# Side-chain swaps in a minibinder against a DUF4197 protein

The target is a DUF4197 domain-containing protein from Gammaproteobacteria.

Target sequence: MLRLTTFAAGLLLSANVFALSLADLSQKDASGGLKDALIQGAQVAVKQLGTPGGFNNNPDVRIELPGKLGKAAKTMKMMGMGAQVEQLEASMNKAAEAAVPQAQALLVDAVKKMTVADAKSILSGPQDSATQYLNKSSREQIRAKFLPIVKQATDQVGLAQQYNAFAGQAASFGVVDAKSSTVENYVTEQALDGLFEIIAQQEANIRQNPAGAATSLAQKVFGAL

Starting binder sequence: MSKEEIKLLFQLIFYMAVIIILAQELKENEDLSPEEREAIKKKIKYYAKKFKRVARELKELEQ

The two are predicted to dock like this:
């Protein structure tokens, strides 16, 4: 009886000692910890996605043909043309994988420019709120770096020529909504979406397990949430 | 895959996508007249023939 009571009191004291709150953090510490975590997430994402198979072998981010072209491709896989369709789709994923290394410096710069007021607001938001901020502030600059690399890759294999030649017919049949977009624009947007998806996964992991953060400041900040 | 193989494969994917859309129209649009239904069926046969021809061409290139 006394041992169970003492044990319960000990657990309550331990919980209280470790229960830091966001209000107890300085704005400088909150900003520093958030930025450290975002830089870590960006570096992990670029490393994972910027290698052969980084997109193609990850079902969370794997790029497929858009709209009804994607549905047709899946039907053709079931008809015994899977190897050919997979090779075509692999060319899109290779283009994204080649582009992603260009994002790292831009992502780090965007994180360094984040304001202190934004940091506490971001910490109190959803599990992907820092990634949403980073996406909004960096996406256009990263797109500008990705697009020429993706265009070169898709031009080299002839994919852009074939996709763009059928775009008008595709739109008139409701096959895709990409009449105003090219395959290089489509793959670029999918590469950006995949990049920020992996960054969001890293943000969520650190929020759920602050010990996984690379710096003691990030561990302190996310441990207070 | 060669550039010519990618060209043929993308033509196949497009023809299949058109067939899927036309087949869905036949199934879902209850307001089609008999004449309109027959016209859609003829379009499906047209694109199916194109698909078969291009699929044969692609198979010959892979040999």
């Amino acid at each position: 009886m006394l041992r169970l009571t003492t044990f319960a009191a000990g657990l309550l004291l331990s919980a209280n000692v470790f229960a830091l709150s966001l209000a107890d953090l300085s704005q400088k510490d909150a900003s520093g910890g958030l930025k450290d975590a975002l830089i870590q997430g960006a570096q992990v994402a670029v490393k994972q996605l910027g290698t052969p198979g980084g997109f193609n072998n990850n079902p969370d981010v794997r790029i497929e043909l858009p709209g009804k072209l994607g549905k047709a491709a899946k039907t053709m896989k079931m008809m015994g043309m899977g190897a050919q369709v997979e090779q075509l789709e692999a060319s899109m994923n290779k283009a994204a994988e080649a582009a992603v290394p260009q994002a790292q410096a831009l992502l780090v710069d965007a994180v360094k420019k984040m304001t202190v007021a934004d940091a506490k607001s971001i910490l109190s938001g959803p599990q992907d709120s820092a990634t949403q901020y980073l996406n909004k502030s960096s996406r256009e600059q990263i797109r500008a770096k990705f697009l020429p690399i993706v265009k070169q890759a898709t031009d080299q294999v002839g994919l852009a020529q074939q996709y763009n030649a059928f775009a008008g017919q595709a739109a008139s049949f409701g096959v895709v909504d990409a009449k105003s977009s090219t395959v290089e624009n489509y793959v670029t947007e999918q590469a950006l979406d995949g990049l920020f998806e992996i960054i969001a996964q890293q943000e969520a992991n650190i929020r759920q397990n602050p010990a996984g953060a690379a710096t003691s400041l990030a561990q302190k900040v996310f441990g207070a949430l | 895959m060669s550039k010519e193989e990618i060209k043929l494969l993308f033509q196949l994917i497009f023809y299949m996508a058109v067939i899927i859309i036309l087949a869905q129209e036949l199934k879902e649009n209850e307001d089609l007249s008999p004449e309109e239904r027959e016209a859609i069926k003829k379009k499906i046969k047209y694109y199916a023939k194109k698909f078969k021809r291009v699929a044969r061409e692609l198979k010959e290139l892979e040999q």

All structures and outcomes here are computed, not measured, and real binding may differ.

## The central helix face and the methionine patch

The first candidate makes the swaps F10Y/I20L in the starting design, which is the template until something outperforms it. On the binder's first helix, Phe10 sits among target Leu65, Leu88, Leu159, Gln162, Tyr163 and Phe166, and Ile20 touches target Lys71 and Ala72. With F10Y/I20L in place, predicted binding is weaker than for the template. Tyr10 loses Leu65 and Leu159, and Leu20 loses Lys71. A hydroxyl may suit the largely nonpolar pocket poorly, though either swap could be responsible.

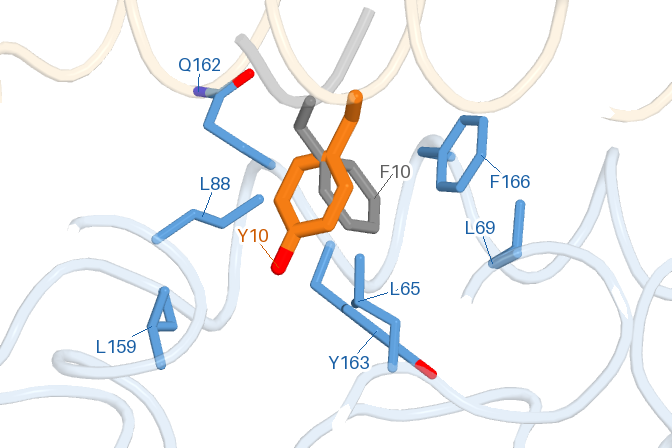
F10Y among target Leu65, Leu88, Leu159 and Phe166, with the old side chain gray, the new one orange and target residues blue. The close-ups each come from a single predicted structure, whose polar contacts are dashed; the text counts only contacts that most of the models share.

L12E/E62Q changes binder Leu12, which rests on target Met76 and Met81, and binder Glu62, which hydrogen-bonds to target Gln84. If tested, this candidate is expected to come out behind the template. Gln62 keeps the hydrogen bond, whereas Glu12 loses Met81, and several other contacts shift. Placing a charge against methionines is the likelier cost.

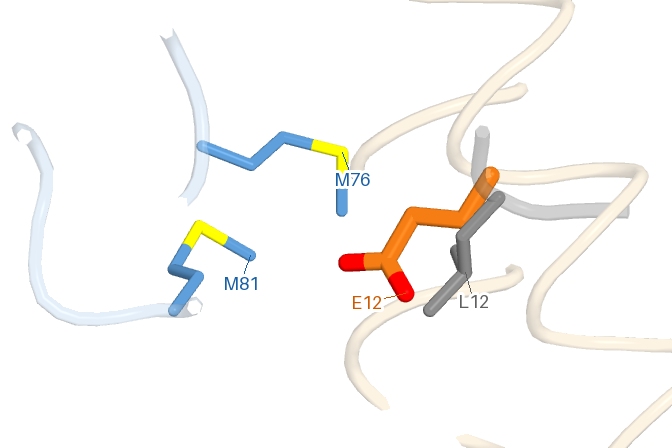
L12E beside target Met76 and Met81.

I6L/F51V replaces binder Ile6, against target Val157, and Phe51, which reaches from the binder's second helix to target Met76 and Met79. The variant shows poorer predicted binding. Leu6 moves to target Leu88 and Gly158, Val51 makes no lasting contact, and binder Met16 loses target Ala72 and Met79. Valine is probably too short to cover the methionine patch, although its effect is not isolated.

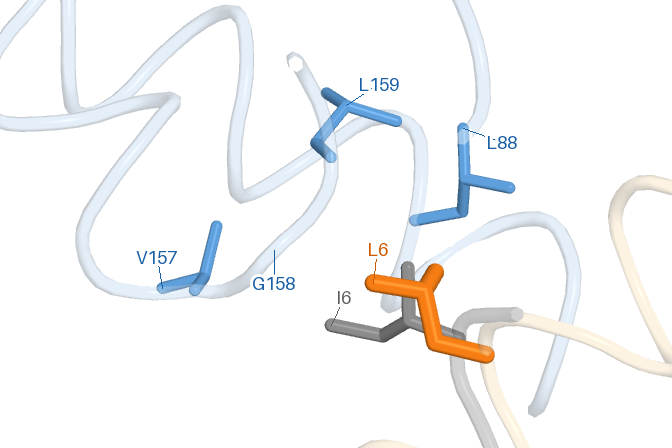
I6L near target Leu88, Val157 and Gly158.

## Around target Phe166 and Gln162

F14Y/L58Y alters binder Phe14, lying against target Phe166, Gln169 and Ala170, and binder Leu58, which only grazes target Met81. With both tyrosines in place, modelled binding is about the same as for the template, which is retained. Tyr14 keeps its neighbors and adds a hydrogen bond to Gln169, while Tyr58 meets target Met81 and Gln84. The added contacts may merely repay the cost of drawing polar groups out of water.

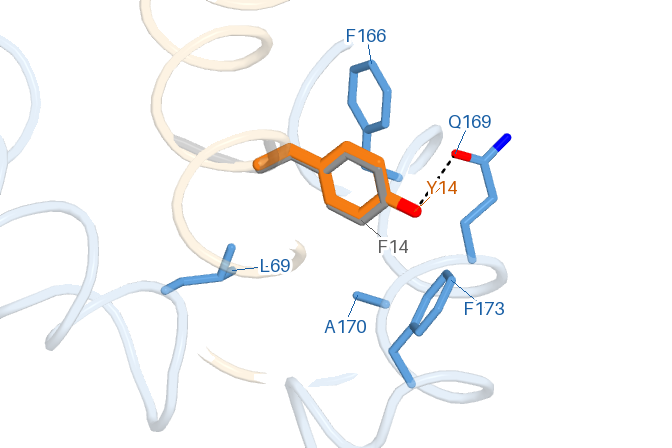
F14Y beside target Phe166, Gln169 and Ala170.

K3Q/K7Y exchanges binder Lys3 and Lys7, which lean on target Val157 and Gln162, respectively. In a test, it is predicted to finish level with the template, and neither swap is kept. Gln3 trades Val157 for a hydrogen bond to Gln162, and Tyr7 stays against Gln162. Neither positive charge appears essential.

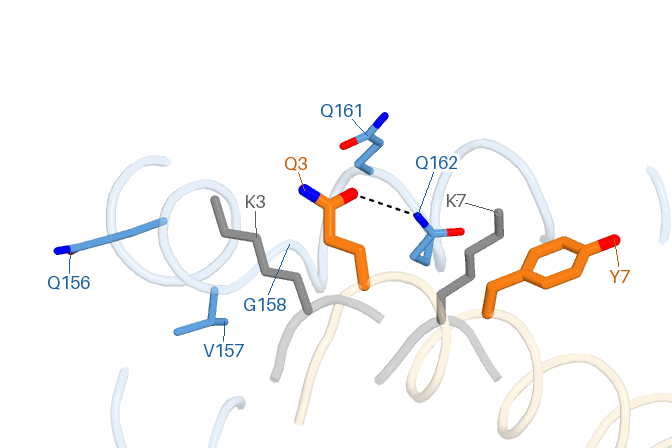
K3Q/K7Y near target Val157, Gln161 and Gln162.

## The nonpolar surface from target Leu65 to Phe173

I13F/I21V acts on binder Ile13, nestled against target Leu65, Leu69 and Met76, and binder Ile21, which touches target Lys68, Phe173 and Val175. With these swaps, computed binding is weaker than for the template. Phe13 gains target Ala73, Val85 and Leu88 but loses Leu69, and Val21 retains only Lys68. Binder Leu9 also loses Val85. The ring may crowd its neighbors, the shorter valine may leave a gap, or both.

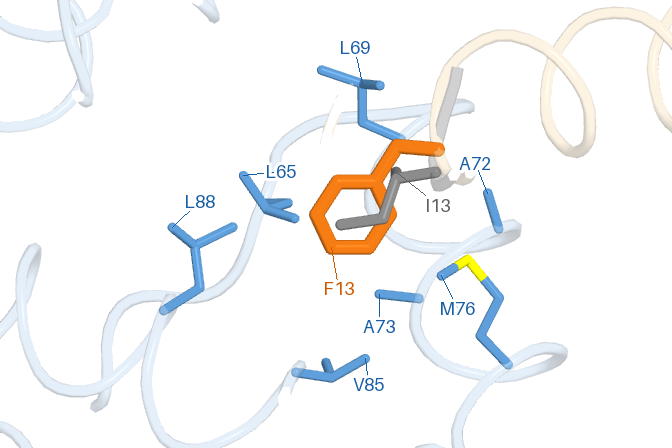
I13F among target Leu65, Leu69, Met76, Val85 and Leu88.

K7F/I13V again changes binder Lys7, beside target Gln162, and binder Ile13, on target Leu65, Leu69 and Met76. The prediction is that it would trail the template. Both new residues keep the same partners, so those contacts do not explain the result. Valine may fill the space less snugly, and binder Met1 also parts from target Gln84.

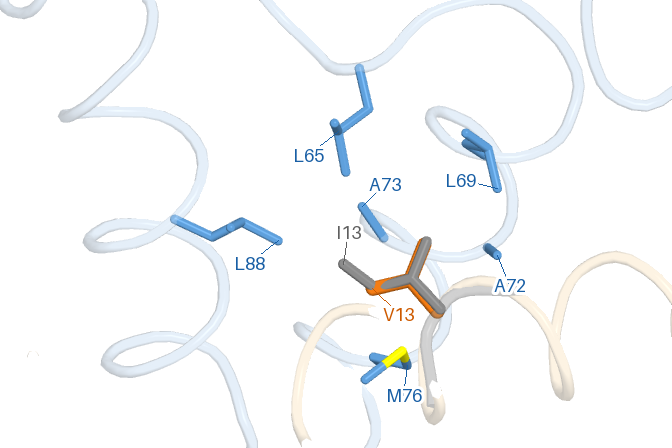
I13V among target Leu65, Leu69 and Met76.

F10V/F14Y changes binder Phe10 in its pocket and binder Phe14 a helical turn away, both touching target Phe166. This variant shows much poorer predicted binding. Val10 holds only target Gln162 and Phe166, and Tyr14 only Phe166. Because F14Y is tolerated alongside L58Y, emptying the pocket at position 10 is the probable cause.

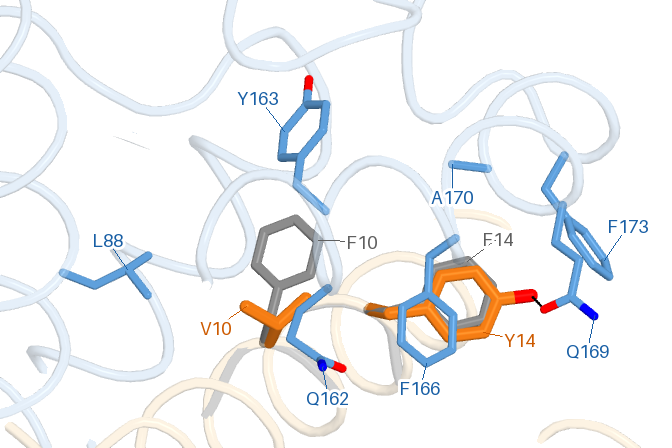
F10V/F14Y with target Leu88, Gln162, Tyr163, Phe166 and Gln169.

I6H/I21S replaces binder Ile6, on target Val157, and binder Ile21, on target Lys68, Phe173 and Val175. With the pair in place, binding is expected to be weaker than for the template. His6 touches target Leu88 and Val157 and hydrogen-bonds to the Val157 backbone. Ser21 gives up its packing for a hydrogen bond to the Phe173 backbone. These polar bonds apparently fail to replace nonpolar bulk.

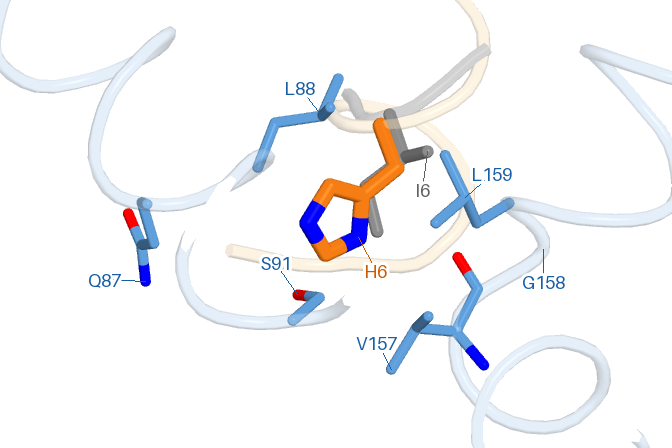
I6H near target Leu88, Val157 and Leu159.

M1I/F14K alters binder Met1, lying across target Gln84, Gln87 and Leu88, and binder Phe14, on target Phe166, Gln169 and Ala170. If tested, it is predicted to fall far behind the template. Ile1 keeps only Gln87 and Lys14 only Phe166, while binder Gln11, Ala17 and Val18 lose target Phe166, Val175 and Phe173, respectively. A charge at position 14 may unsettle this nonpolar stretch, though M1I could contribute.

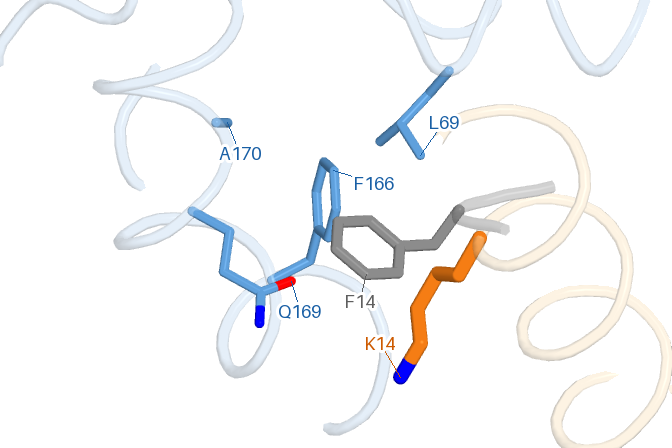
F14K beside target Leu69, Phe166, Gln169 and Ala170.

F10A/I13M changes binder Phe10, in the pocket by target Leu159 and Tyr163, and binder Ile13, on target Leu65, Leu69 and Met76. The variant shows far poorer computed binding. The model cannot place the binder reliably, so no new contacts can be described. Loss of the Phe10 ring is a plausible cause, consistent with the F10V candidate, but the part played by Met13 is unknown.

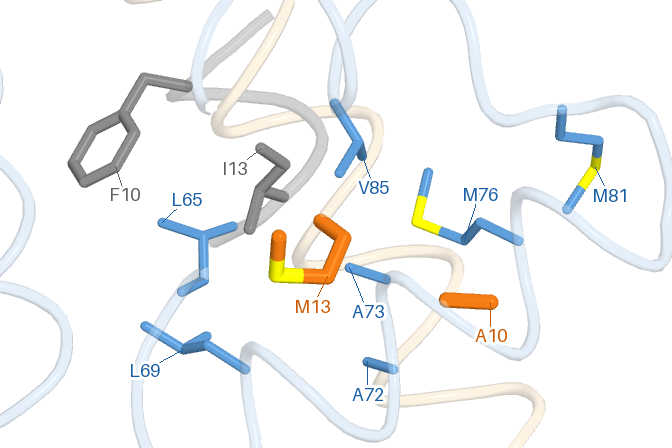
F10A/I13M with target Leu65, Leu69, Met76 and Val85.

## The edges near target Leu159, Lys68 and Gln169

I6M/Q24E replaces binder Ile6, against target Val157, and binder Gln24, which scarcely reaches target Lys68 and Lys71. With I6M/Q24E in place, predicted binding is stronger, and this candidate becomes the template. Met6 reaches target Leu88 and Leu159, and Glu24 forms salt bridges with both lysines, although contacts with target Ala170 and Val175 lapse. A flexible nonpolar chain and a complementary charge could each help, and their shares cannot be separated.

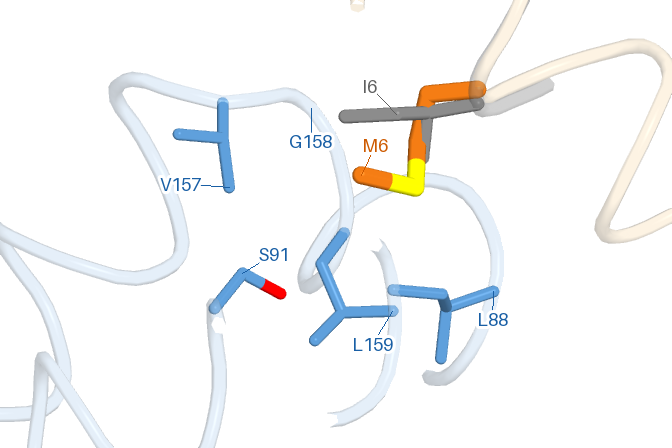
I6M among target Leu88, Val157 and Leu159.

F14V/V18I changes binder Phe14, which now touches only target Phe166, and binder Val18, now without a consistent partner. It is expected to come out ahead of the template in a test, and both swaps are carried forward. Val14 still meets Phe166, Ile18 finds no stable contact, and binder Lys3 picks up target Val157. These contacts do little to explain the gain, but position 14 evidently needs no ring here.

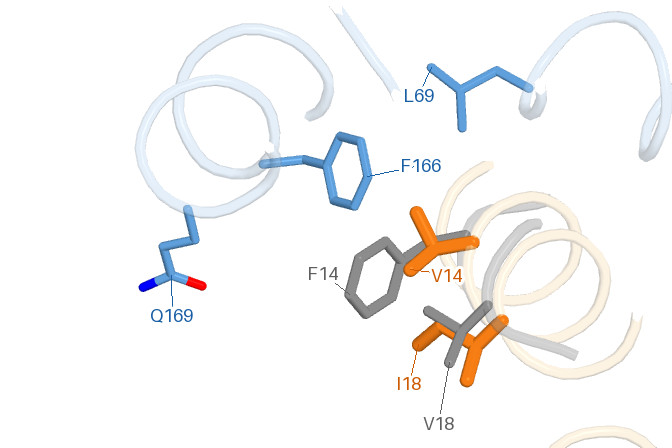
F14V/V18I near target Leu69, Phe166 and Gln169.

## The Tyr163 pocket, the lysine pair and the Val85 surface of the target

K3R/F10Y alters binder Lys3, on target Val157 and Gly158, and binder Phe10, now against target Leu159, Gln162, Tyr163 and Phe166. The variant shows poorer modelled binding than the template. Arg3 hydrogen-bonds to the backbone of target Asp155 and Gln156, and Tyr10 keeps the ring's partners while adding target Leu69. Both Tyr10 candidates thus fall short, suggesting a cost for burying the hydroxyl, though neither carries that swap alone.

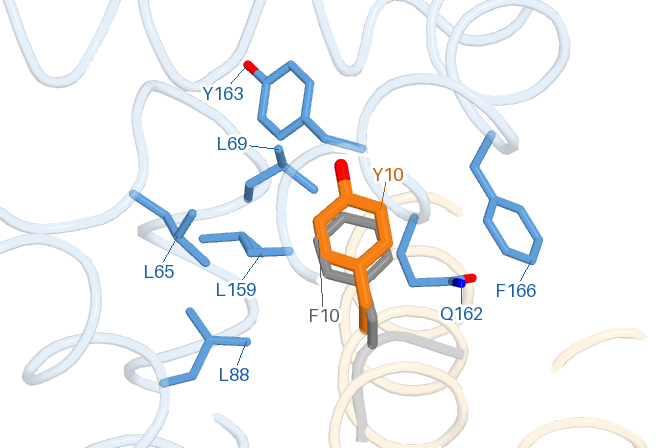
F10Y among target Leu69, Leu159, Gln162, Tyr163 and Phe166.

A17E/E24D changes binder Ala17, next to target Lys68, and binder Glu24, which bridges target Lys68 and Lys71. With these swaps, predicted binding is weaker than for the template. Glu17 lies against target Lys68 and Leu69 without forming a salt bridge, and Asp24 pairs only with Lys71. Aspartate seems too short to engage both lysines, and Glu17 may bring an unpaired charge against a leucine.

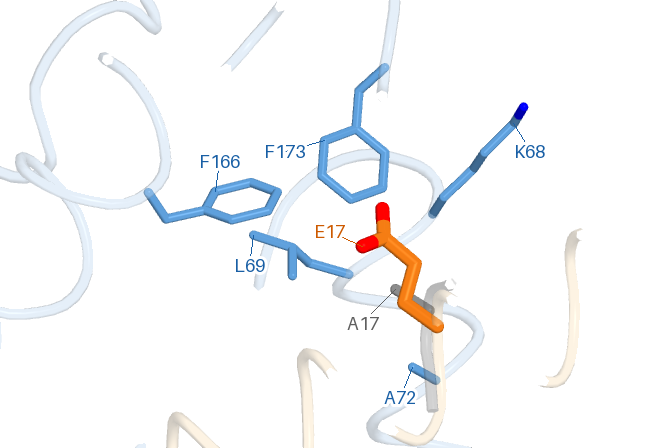
A17E near target Lys68, Leu69 and Ala72.

L9F/E24L replaces binder Leu9, on target Gln84, Val85 and Leu88, and binder Glu24, paired with the same target lysines. If tested, it is predicted to land behind the template. Phe9 adds target Met76 and Met81, but binder Leu12 loses Met81 and binder Glu62 loses its hydrogen bond to Gln84. Leu24 merely brushes target Lys68. The missing salt bridges probably matter, and the larger ring may displace its neighbors.

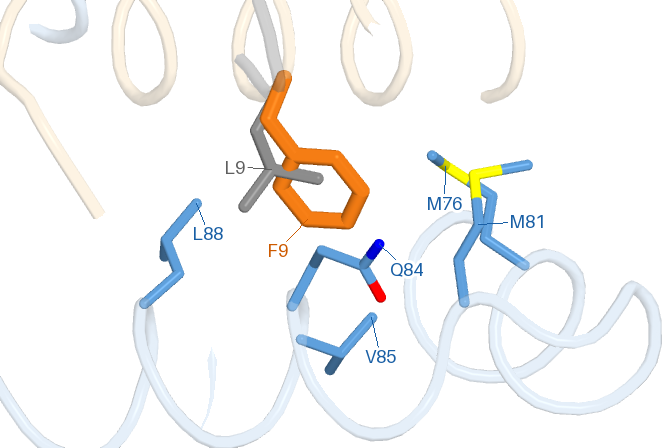
L9F among target Met76, Met81, Gln84, Val85 and Leu88.

## The whole interface

The best design carries I6M/F14V/V18I/Q24E. It is predicted to bind far better than the starting design, and its interface is modelled with confidence.

Final binder sequence: MSKEEMKLLFQLIVYMAIIIILAEELKENEDLSPEEREAIKKKIKYYAKKFKRVARELKELEQ

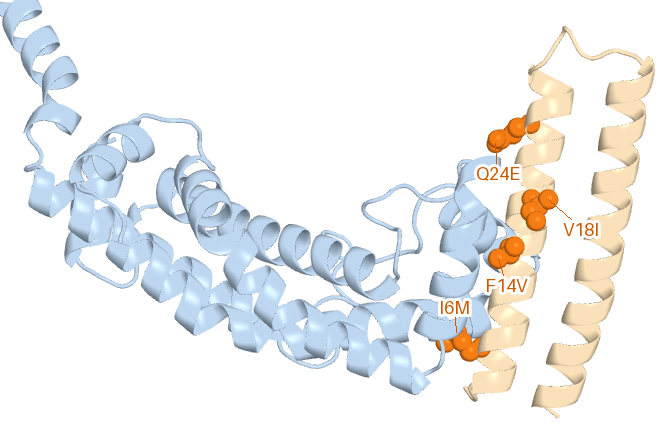
The final complex, with the target pale blue, the binder pale orange and the side chains from I6M/F14V/V18I/Q24E as orange spheres.

The predictions favor a helix with a closely fitted nonpolar face and an acidic residue at one end, though paired swaps leave each preference an inference. At the center, they favor binder Phe10 against target Leu159, Tyr163 and Phe166, and binder Ile13 against target Leu65, Leu69 and Met76. Binder Met6 and Leu9 extend that face over target Leu88, while binder Leu12, Met16 and Phe51 cover the target's methionines and binder Ile21 meets target Phe173. Glutamate at binder position 24 has the charge and reach for target Lys68 and Lys71. Binder positions 3 and 7 allow some variety, and position 14 accepts valine or an aromatic ring.

The predictions disfavor shrinking binder Phe10 or giving it a hydroxyl, reshaping Ile13, and shortening Ile21, Glu24 or Phe51. They also argue against charges at binder positions 12, 14 and 17, and against gaining hydrogen bonds or bulk at the expense of existing nonpolar fit.